Client: The target is ribonuclease HII from Prochlorococcus marinus: MREKKEEDLQQVLNKVSEVGIDEVGRGAVFGPVFSAVVVLTEKNKFILKQFGVKDSKKLTPKKRKLLLPKILLLSSDYGIGQSSAREIDMLGIRVATELSMIRALKKLKEKPSEIIVDGPLLLRPWKGIQKNIVSGDSKITAIASASIVAKVARDNLMERLEKKYSGYLIFKNKGYGTREHFSNIKKNGITNLHRKSFLNQSDLI

The starting nanobody is: QLQLVESGGGLVQAGGSMRLSCAASRNFDMEIQGWHRQAPGKQRELVAKIEGGKIYYADSVKGRFTISRDNTKNTVYLQMNSLKVEDTAVYYCAALDDTLGEIYWGQGTQVTVSS

The two are predicted to dock like this:
């Protein structure tokens, strides 16, 4: 009786309970949008919450980098996808973001039956069950985990791109349209990695 | 304090083999044991893990790497075959003590695959 109860509890805790998806960089004016998917069991969801995996936008860069290896160890699977500035310009930000999410999902070894997507907008190309949770990165551990995975991956890319695209302080602004970034665009012009569709070209040049 | 002691890293030619070992300094219950790696300028990635008897491999290593465990020695191994230059990284072992909710990490061992 006691051993059977423990085995039953262990099976519940080891069952996949959340598949969370989030994007990062949707609002940037430079570089790709990234998406990540993270697959968690009920047990490992609880452990990640105890490590402080929540409210990913309120975490420092140092804290995100500390949590990333823990997320990777405790996830059953994960995937990362991106869509380029060119794809954003050609397809629009919503379609390009959906493409980055599908690319992340394709990295999973098994297709999930249900996904939880951050924000109010459906992932339209997804044919399975999906839920949309507004501010999901503060409510759903798998979404917060996905946000951290995507954010660290995109930030690392931005740091590498600084070496080739100097003069825009990409390592600091991560491709976002700060006042300083726009000032440097006026001074140096746009690059092939700037999202032309996001920029009011007449106001900047 | 529990420590994970890594051994087996070094330099190897492409196509070669290497085995990494990760021994726990004391006995404890470990539900999850695994290996991560980080190449220069890259994000740390999970390479392989054992969780409750279930084994995970990253796509980039599946069919070439084998994770195994010797419970009598509290040691986890990573057998790496058909090594590629892209496998060059610092390799870290990790273990979760889920009773304490603590993750223990090794110091990392360099694996360099030359062409």
């Amino acid at each position: 009786m006691r051993e059977k109860k423990e085995e039953d509890l262990q099976q519940v805790l080891n069952k996949v309970s959340e598949v969370g998806i989030d994007e990062v960089g949707r609002g940037a004016v430079f570089g790709p949008v990234f998406s990540a998917v993270v697959v968690l069991t009920e047990k490992n969801k609880f452990i990640l919450k105890q490590f402080g995996v929540k409210d990913s936008k309120k975490l420092t860069p140092k804290k995100r980098k500390l949590l990333l290896p823990k997320i990777l160890l405790l996830s059953s699977d994960y995937g990362i996808g991106q869509s380029s500035a060119r794809e954003i310009d050609m397809l629009g930000i919503r379609v390009a973001t959906e493409l980055s999410m599908i690319r992340a999902l394709k990295k999973l070894k098994e297709k999930p039956s249900e996904i939880i997507v951050d924000g109010p907008l459906l992932l339209r190309p997804w044919k399975g069950i999906q839920k949309n949770i507004v501010s999901g990165d503060s409510k759903i551990t798998a979404i917060a985990s996905a946000s951290i995975v995507a954010k660290v991956a995109r930030d690392n890319l931005m740091e590498r791109l600084e070496k080739k695209y100097s003069g825009y302080l990409i390592f600091k602004n991560k491709g976002y349209g700060t006042r300083e970034h726009f000032s440097n665009i006026k001074k140096n012009g746009i690059t092939n990695l700037h999202r032309k569709s996001f920029l009011n070209q007449s106001d900047l040049i | 304090q529990l420590q994970l002691v890594e051994s087996g890293g070094g330099l190897v030619q492409a196509g070669g083999s290497m085995r990494l070992s990760c021994a726990a300094s004391r006995n404890f219950d470990m539900e999850i044991q695994g290996w991560h790696r980080q190449a220069p300028g890259k994000q740390r990635e999970l390479v392989a893990k054992i969780e409750g008897g279930k084994i995970y491999y990253a796509d980039s290593v599946k069919g070439r790497f084998t994770i195994s465990r010797d419970n009598t020695k509290n040691t986890v191994y990573l057998q790496m075959n058909s090594l590629k230059v892209e496998d060059t990284a610092v390799y870290y072992c990790a273990a979760l003590d889920d009773t304490l909710g603590e993750i223990y990490w090794g110091q990392g061992t360099q694996v360099t695959v030359s062409s």

Consultant: All structures and binding effects discussed here are inferred by computation, and none is an experimental observation.

Client: Numbering each chain sequentially, the first candidate is G101L in the binder's CDR3, where glycine only grazes target F51. Rate it as positive, negative, or null for affinity.

Consultant: Positive, most likely. L101 rests against target I47, and binder Y56 gains contact with target D77. Leucine probably covers a hydrophobic spot on this helix that glycine leaves open. This candidate becomes the reference, the best design so far, on which further edits are made.

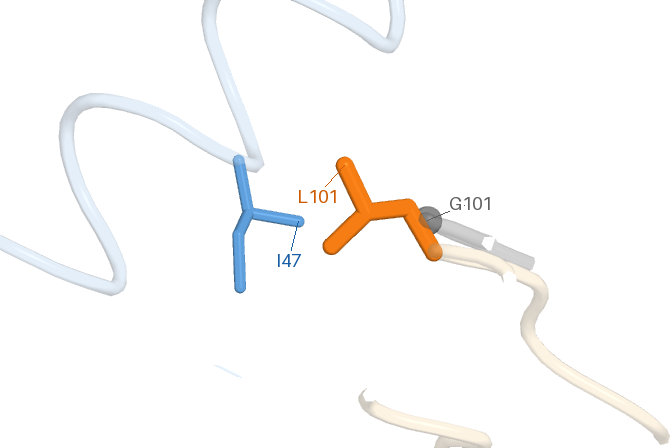
G101L beside target I47, with the old residue in gray, the new one in orange and the target in blue. The close-ups each come from a single predicted structure, whose polar contacts are dashed; the discussion ignores those that don't recur across predictions.

Client: Binder G34, in CDR1, lies just within reach of target L73. Does G34S improve binding?

Consultant: No, predicted binding is far worse. Serine adds no real contact, while binder H36 loses its packing against target P69, and binder A94 against target L73. Even a small side chain may crowd this spot. G34 stays.

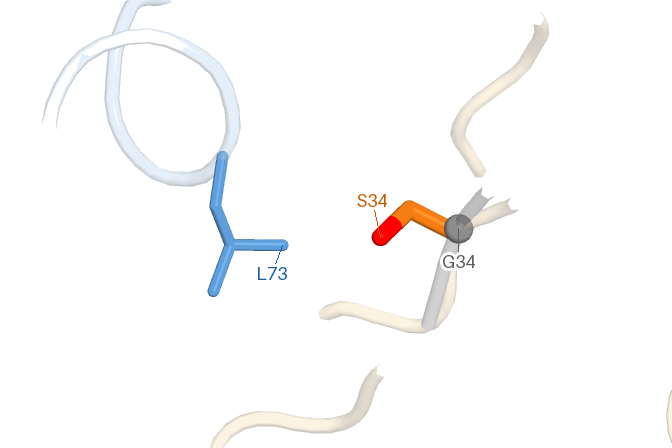
G34S beside target L73.

Client: Binder M30, also in CDR1, has no lasting contact with the target. Predict the consequence of M30S for engagement.

Consultant: Probably stronger engagement, and S30 joins the reference. Serine makes no lasting contact either, and binder I32 slips off target L74, so the contacts do not explain the gain.

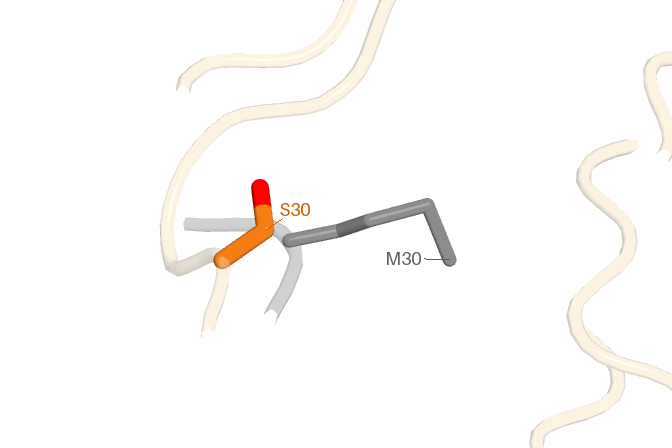
M30S, with no target residue near enough to draw.

Client: Binder E31, in CDR1, forms a salt bridge with target K43. How does E31Y rate for affinity?

Consultant: Negative, most likely, so the reference stands. Tyrosine finds no stable partner. Binder K49 and L96 gain packing, but binder A94 and I103 lose target L73, and I103 also loses target F51. The cost could come from the missing charge pair, the rearranged packing, or both.

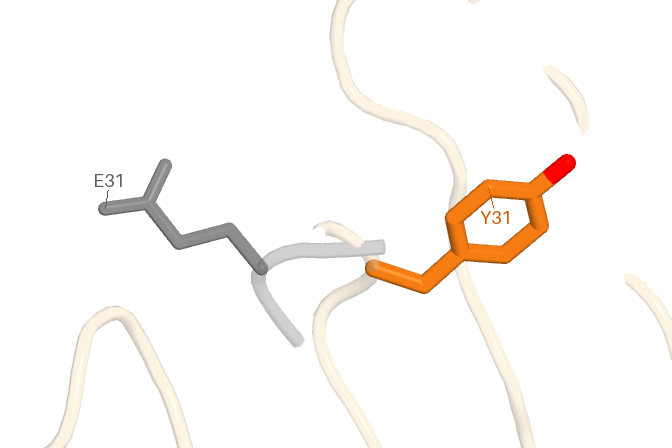
E31Y, with the old binder laid onto the new pose and no target residue near enough to draw.

Client: In the binder, G34 grazes target L73, A94 in CDR3 packs against it, Y56 in CDR2 lies against target K109, and L101 covers target I47. Do G34I, Y56F, A94Y and L101V together improve binding?

Consultant: No, they are predicted to make it far worse, with no reliable bound arrangement, and all are dropped. Enlarging two residues that face target L73 may obstruct the fit, but this candidate cannot single out a cause.

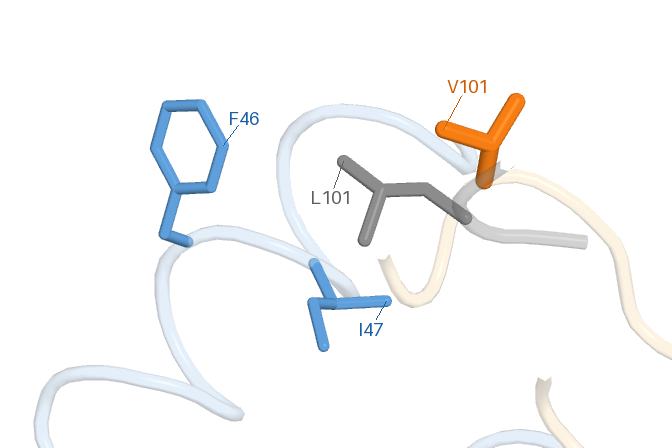
L101V near target F46 and I47, with the variant laid onto the earlier design's pose.

Client: Binder L101 rests on target I47. Predict the consequence of L101D for engagement.

Consultant: Probably weaker engagement, so leucine stays. Aspartate still reaches I47. Binder K49 and Y56 gain hydrogen bonds, while binder Q43 and Y57 lose theirs. A short, charged side chain is presumably costly to shield from water against a hydrophobic patch.

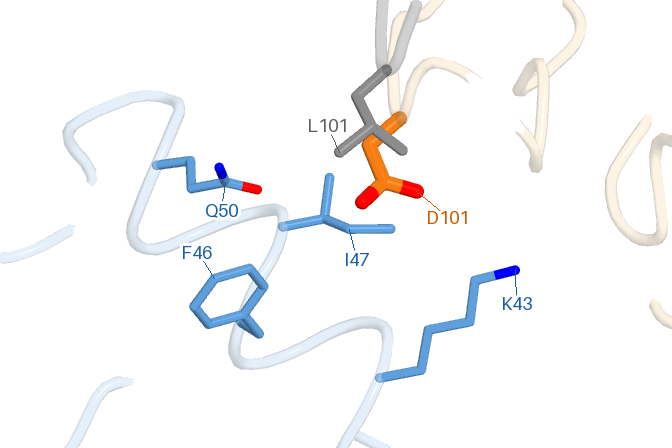
L101D among target K43, F46, I47 and Q50.

Client: Binder I32 in CDR1 contacts target L73, and binder Y56 contacts target K109. Binder D29 in CDR1 and T99 in CDR3 have no regular partners. Rate D29N, I32T, Y56R and T99D together.

Consultant: Null for affinity, most likely, and none is kept. T32 still meets L73. R56 forms a salt bridge with target D77, and both packs against target Y78 and hydrogen-bonds to its backbone. Losses elsewhere, including the backbone bond from binder Y57 to target K109, may offset those gains.

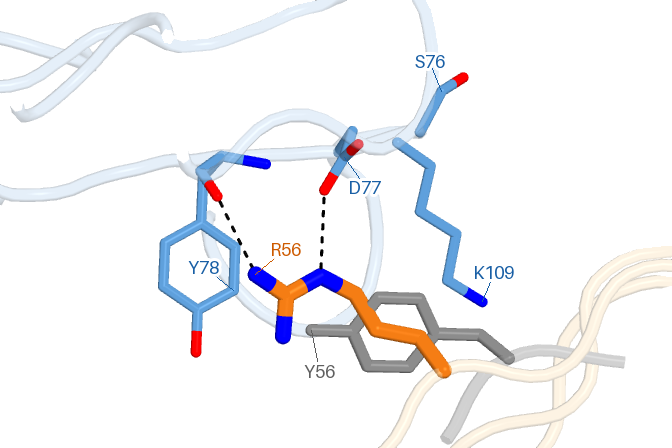
Y56R with target S76, D77, Y78 and K109.

Client: Back at binder L101, against target I47, does L101R improve binding?

Consultant: No, it's roughly neutral in the prediction, so leucine remains. Arginine lies across target F46 and I47 and hydrogen-bonds to target Q50. Unlike aspartate, it has a long hydrocarbon stem, which can plausibly stand in for leucine while holding the charge clear of the patch.

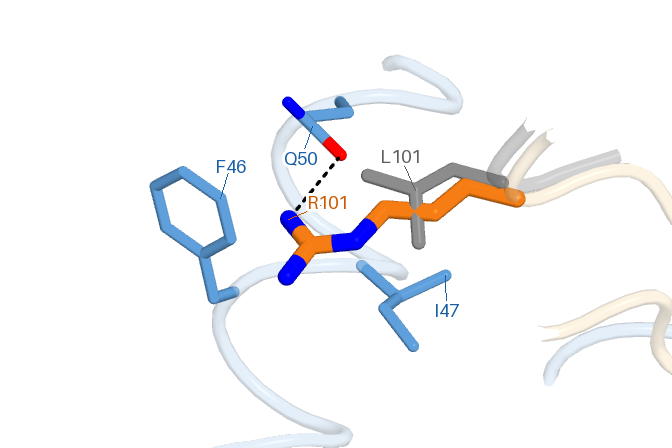
L101R with target F46, I47 and Q50.

Client: Binder Y56 contacts target K109. In CDR3, L96 skims target I47, F51 and L74, D98 pairs with target K43, and I103 nestles among target F51, K70, L73 and L74. Predict the consequence of Y56F, L96P, D98E and I103L.

Consultant: Probably much weaker engagement, leaving the reference unchanged. No dependable pose emerges, so there are no new contacts to interpret. Proline could distort CDR3, and leucine could fit poorly at 103, but the effects are not separated here.

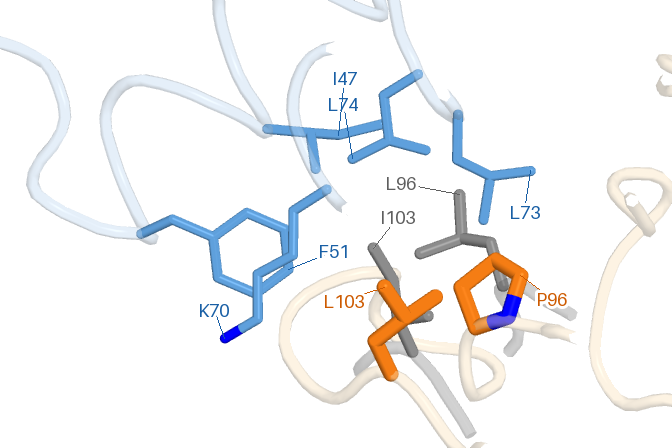
I103L and L96P with target I47, F51, K70, L73 and L74.

Client: Binder K49, in CDR2, hydrogen-bonds to the backbone of target L73 and S75. Binder G34 brushes target L73, binder L96 brushes target I47, F51 and L74, and E102 in CDR3 has no settled contact. Rate G34W, K49T, L96Y and E102I together.

Consultant: Strongly negative for affinity, most likely, and none carries forward. The binder cannot be placed with confidence. Two large rings may overfill the interface, and threonine is probably too short for lysine's hydrogen bonds.

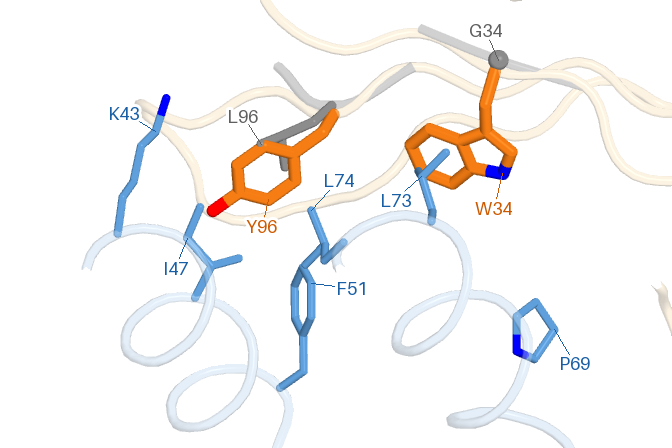
L96Y and G34W near target K43, I47, F51, P69, L73 and L74, with the variant laid onto the earlier design's pose.

Client: Does G34I alone, at that glancing contact with target L73, improve binding?

Consultant: No, modelled binding is far worse, with no trustworthy pose, so glycine stays. This edit would be enough to account for the earlier combination containing it. Since serine also fares badly, the light contact probably marks a gap too narrow for a side chain.

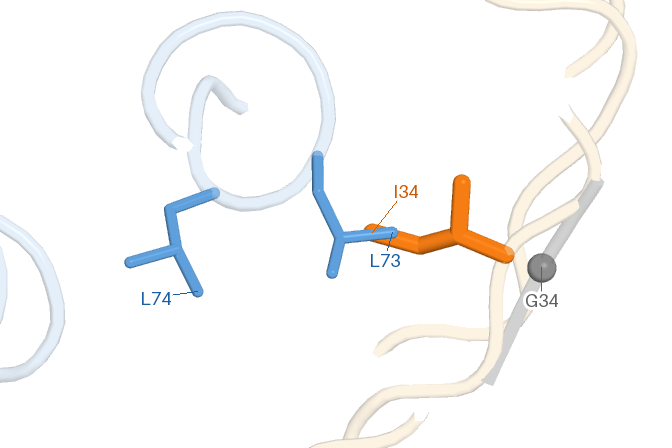
G34I near target L73 and L74, with the variant laid onto the earlier design's pose.

Client: Binder E51, in CDR2, hydrogen-bonds to target N44. What do you predict for engagement with E51Q?

Consultant: Probably no change, and E51 is retained. Glutamine only skirts target N44 and the stretch from L73 to S76. Meanwhile binder I32 regains target L74, and binder Q43 moves from target A153 to K65. Either the lost bond is worth little or these shifts compensate.

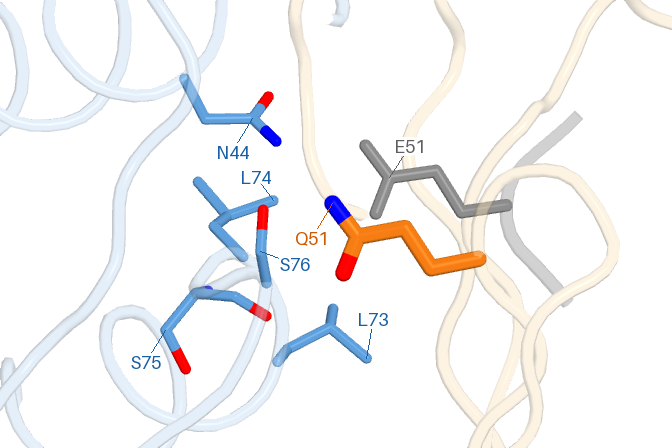
E51Q with target N44, L73, L74, S75 and S76.

Client: Binder Y56, A94 and D98 meet target K109, L73 and K43 respectively, and binder I103 sits among target F51, K70, L73 and L74. Rate Y56D, A94P, D98N and I103L together.

Consultant: Negative for affinity, most likely, so the reference holds. D56 forms a salt bridge with K109 and P94 keeps L73, but N98 loses K43. L103 reaches only target P69 and K70, and binder framework residues H36, Q43 and L46 lose contacts along that helix. The new contacts apparently cannot make up for these losses, though no single edit can be blamed.

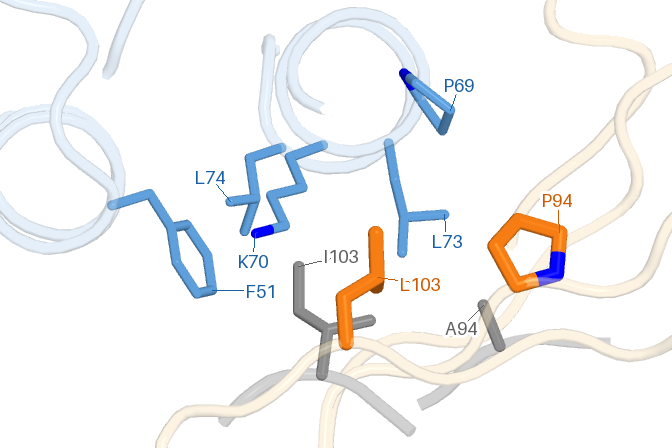
I103L and A94P with target F51, P69, K70, L73 and L74.

Client: Does I103L by itself improve binding, given isoleucine's contacts with target F51, K70, L73 and L74?

Consultant: No, it is expected to make binding far worse, and isoleucine stays. Leucine keeps the other contacts but loses L74. Binder A94 also loses target L73, although binder K49 gains packing there. The site seems to depend on isoleucine's shape, with its branch next to the backbone. The contacts do not explain why the previous combination suffers less.

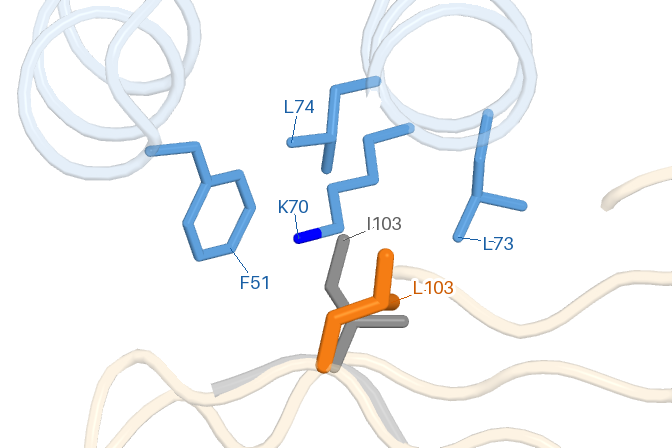
I103L with target F51, K70, L73 and L74.

Client: Binder E31 pairs with target K43, binder I32 and Y56 lie against target L73 and K109 respectively, and L100 in CDR3 has no persistent contact. Predict the consequence of E31Q, I32T, Y56L and L100D.

Consultant: Probably stronger engagement, and all four enter the reference. Q31 only brushes K43, T32 keeps L73, and D100 has no partner. L56 settles against target D77 and Y78, binder Q43 shifts to target K65, and binder K49 adds packing against target L73. The repacking may help, as may replacing a possibly exposed leucine with aspartate, but the credit belongs to the group. The salt bridge at 31 looks dispensable here, so its loss may not be the whole story for E31Y.

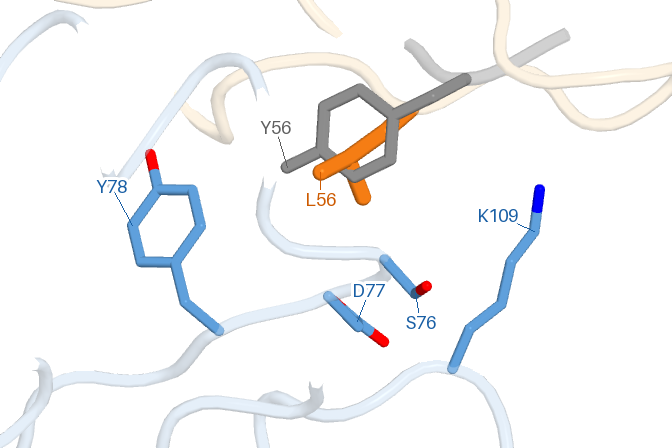
Y56L with target S76, D77, Y78 and K109.

Client: Binder L101 now covers target F46 and I47. Is L101W positive, negative, or null for affinity?

Consultant: Null, most likely, so leucine is kept. Tryptophan holds both contacts and adds target K43. As with arginine, extra reach seems to bring little once the hydrophobic patch is covered.

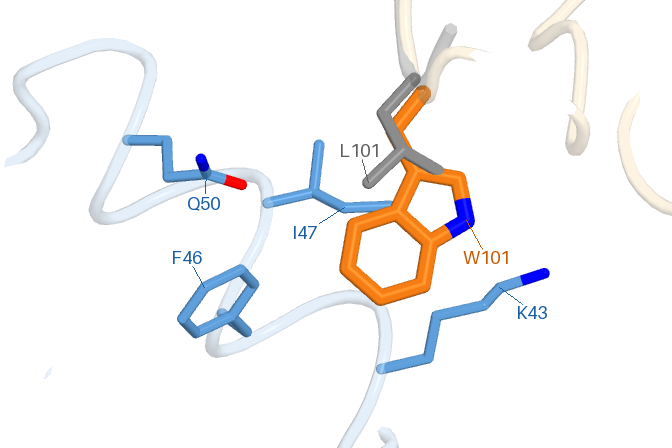
L101W with target K43, F46, I47 and Q50.

Client: Binder D98 forms a salt bridge with target K43. Does D98E improve binding?

Consultant: No, the computed effect is roughly neutral, and D98 stays. Glutamate makes the same salt bridge, probably because the flexible lysine accommodates either length.

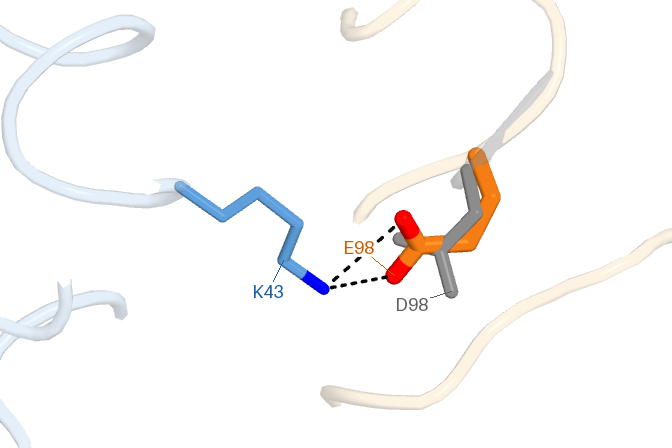
D98E with target K43.

Client: Which design is best overall?

Consultant: The one carrying M30S, E31Q, I32T, Y56L, L100D and G101L. It is predicted to bind far better than the start, with a confidently modelled interface: QLQLVESGGGLVQAGGSMRLSCAASRNFDSQTQGWHRQAPGKQRELVAKIEGGKILYADSVKGRFTISRDNTKNTVYLQMNSLKVEDTAVYYCAALDDTDLEIYWGQGTQVTVSS

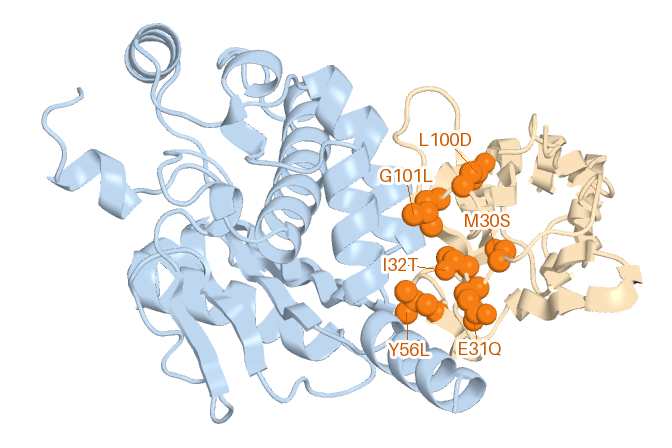
The final complex, with the target in pale blue, the binder in pale orange and side chains that differ from the start as orange spheres.

Client: What does this target want from a binder?

Consultant: The predictions favor a close fit around the target helix bearing P69, L72, L73 and L74. The binder's framework supplies much of it, with H36, R44 and W105 against P69 and L46 against L72. Binder T32, H36, A94 and I103 surround L73, binder K49 bonds to the backbone there, and binder L96 spans target I47 and L74. The clearest preferences are glycine at 34 and isoleucine at 103.

Around that core, binder position 101 favors enough hydrocarbon to cover target F46 and I47. Leucine suffices, and arginine or tryptophan does about as well. Either acidic residue at 98 pairs with target K43, and 51 accepts glutamate or glutamine. Serine is favored over methionine at 30 for unclear reasons, while leucine at 56, against target D77 and Y78, has support only as part of a group.

The predictions argue against a side chain at 34, leucine at 103, aspartate at 101 and tyrosine at 31. They also caution against judging a design by its new contacts, since added salt bridges and hydrogen bonds repeatedly come without any gain in predicted binding.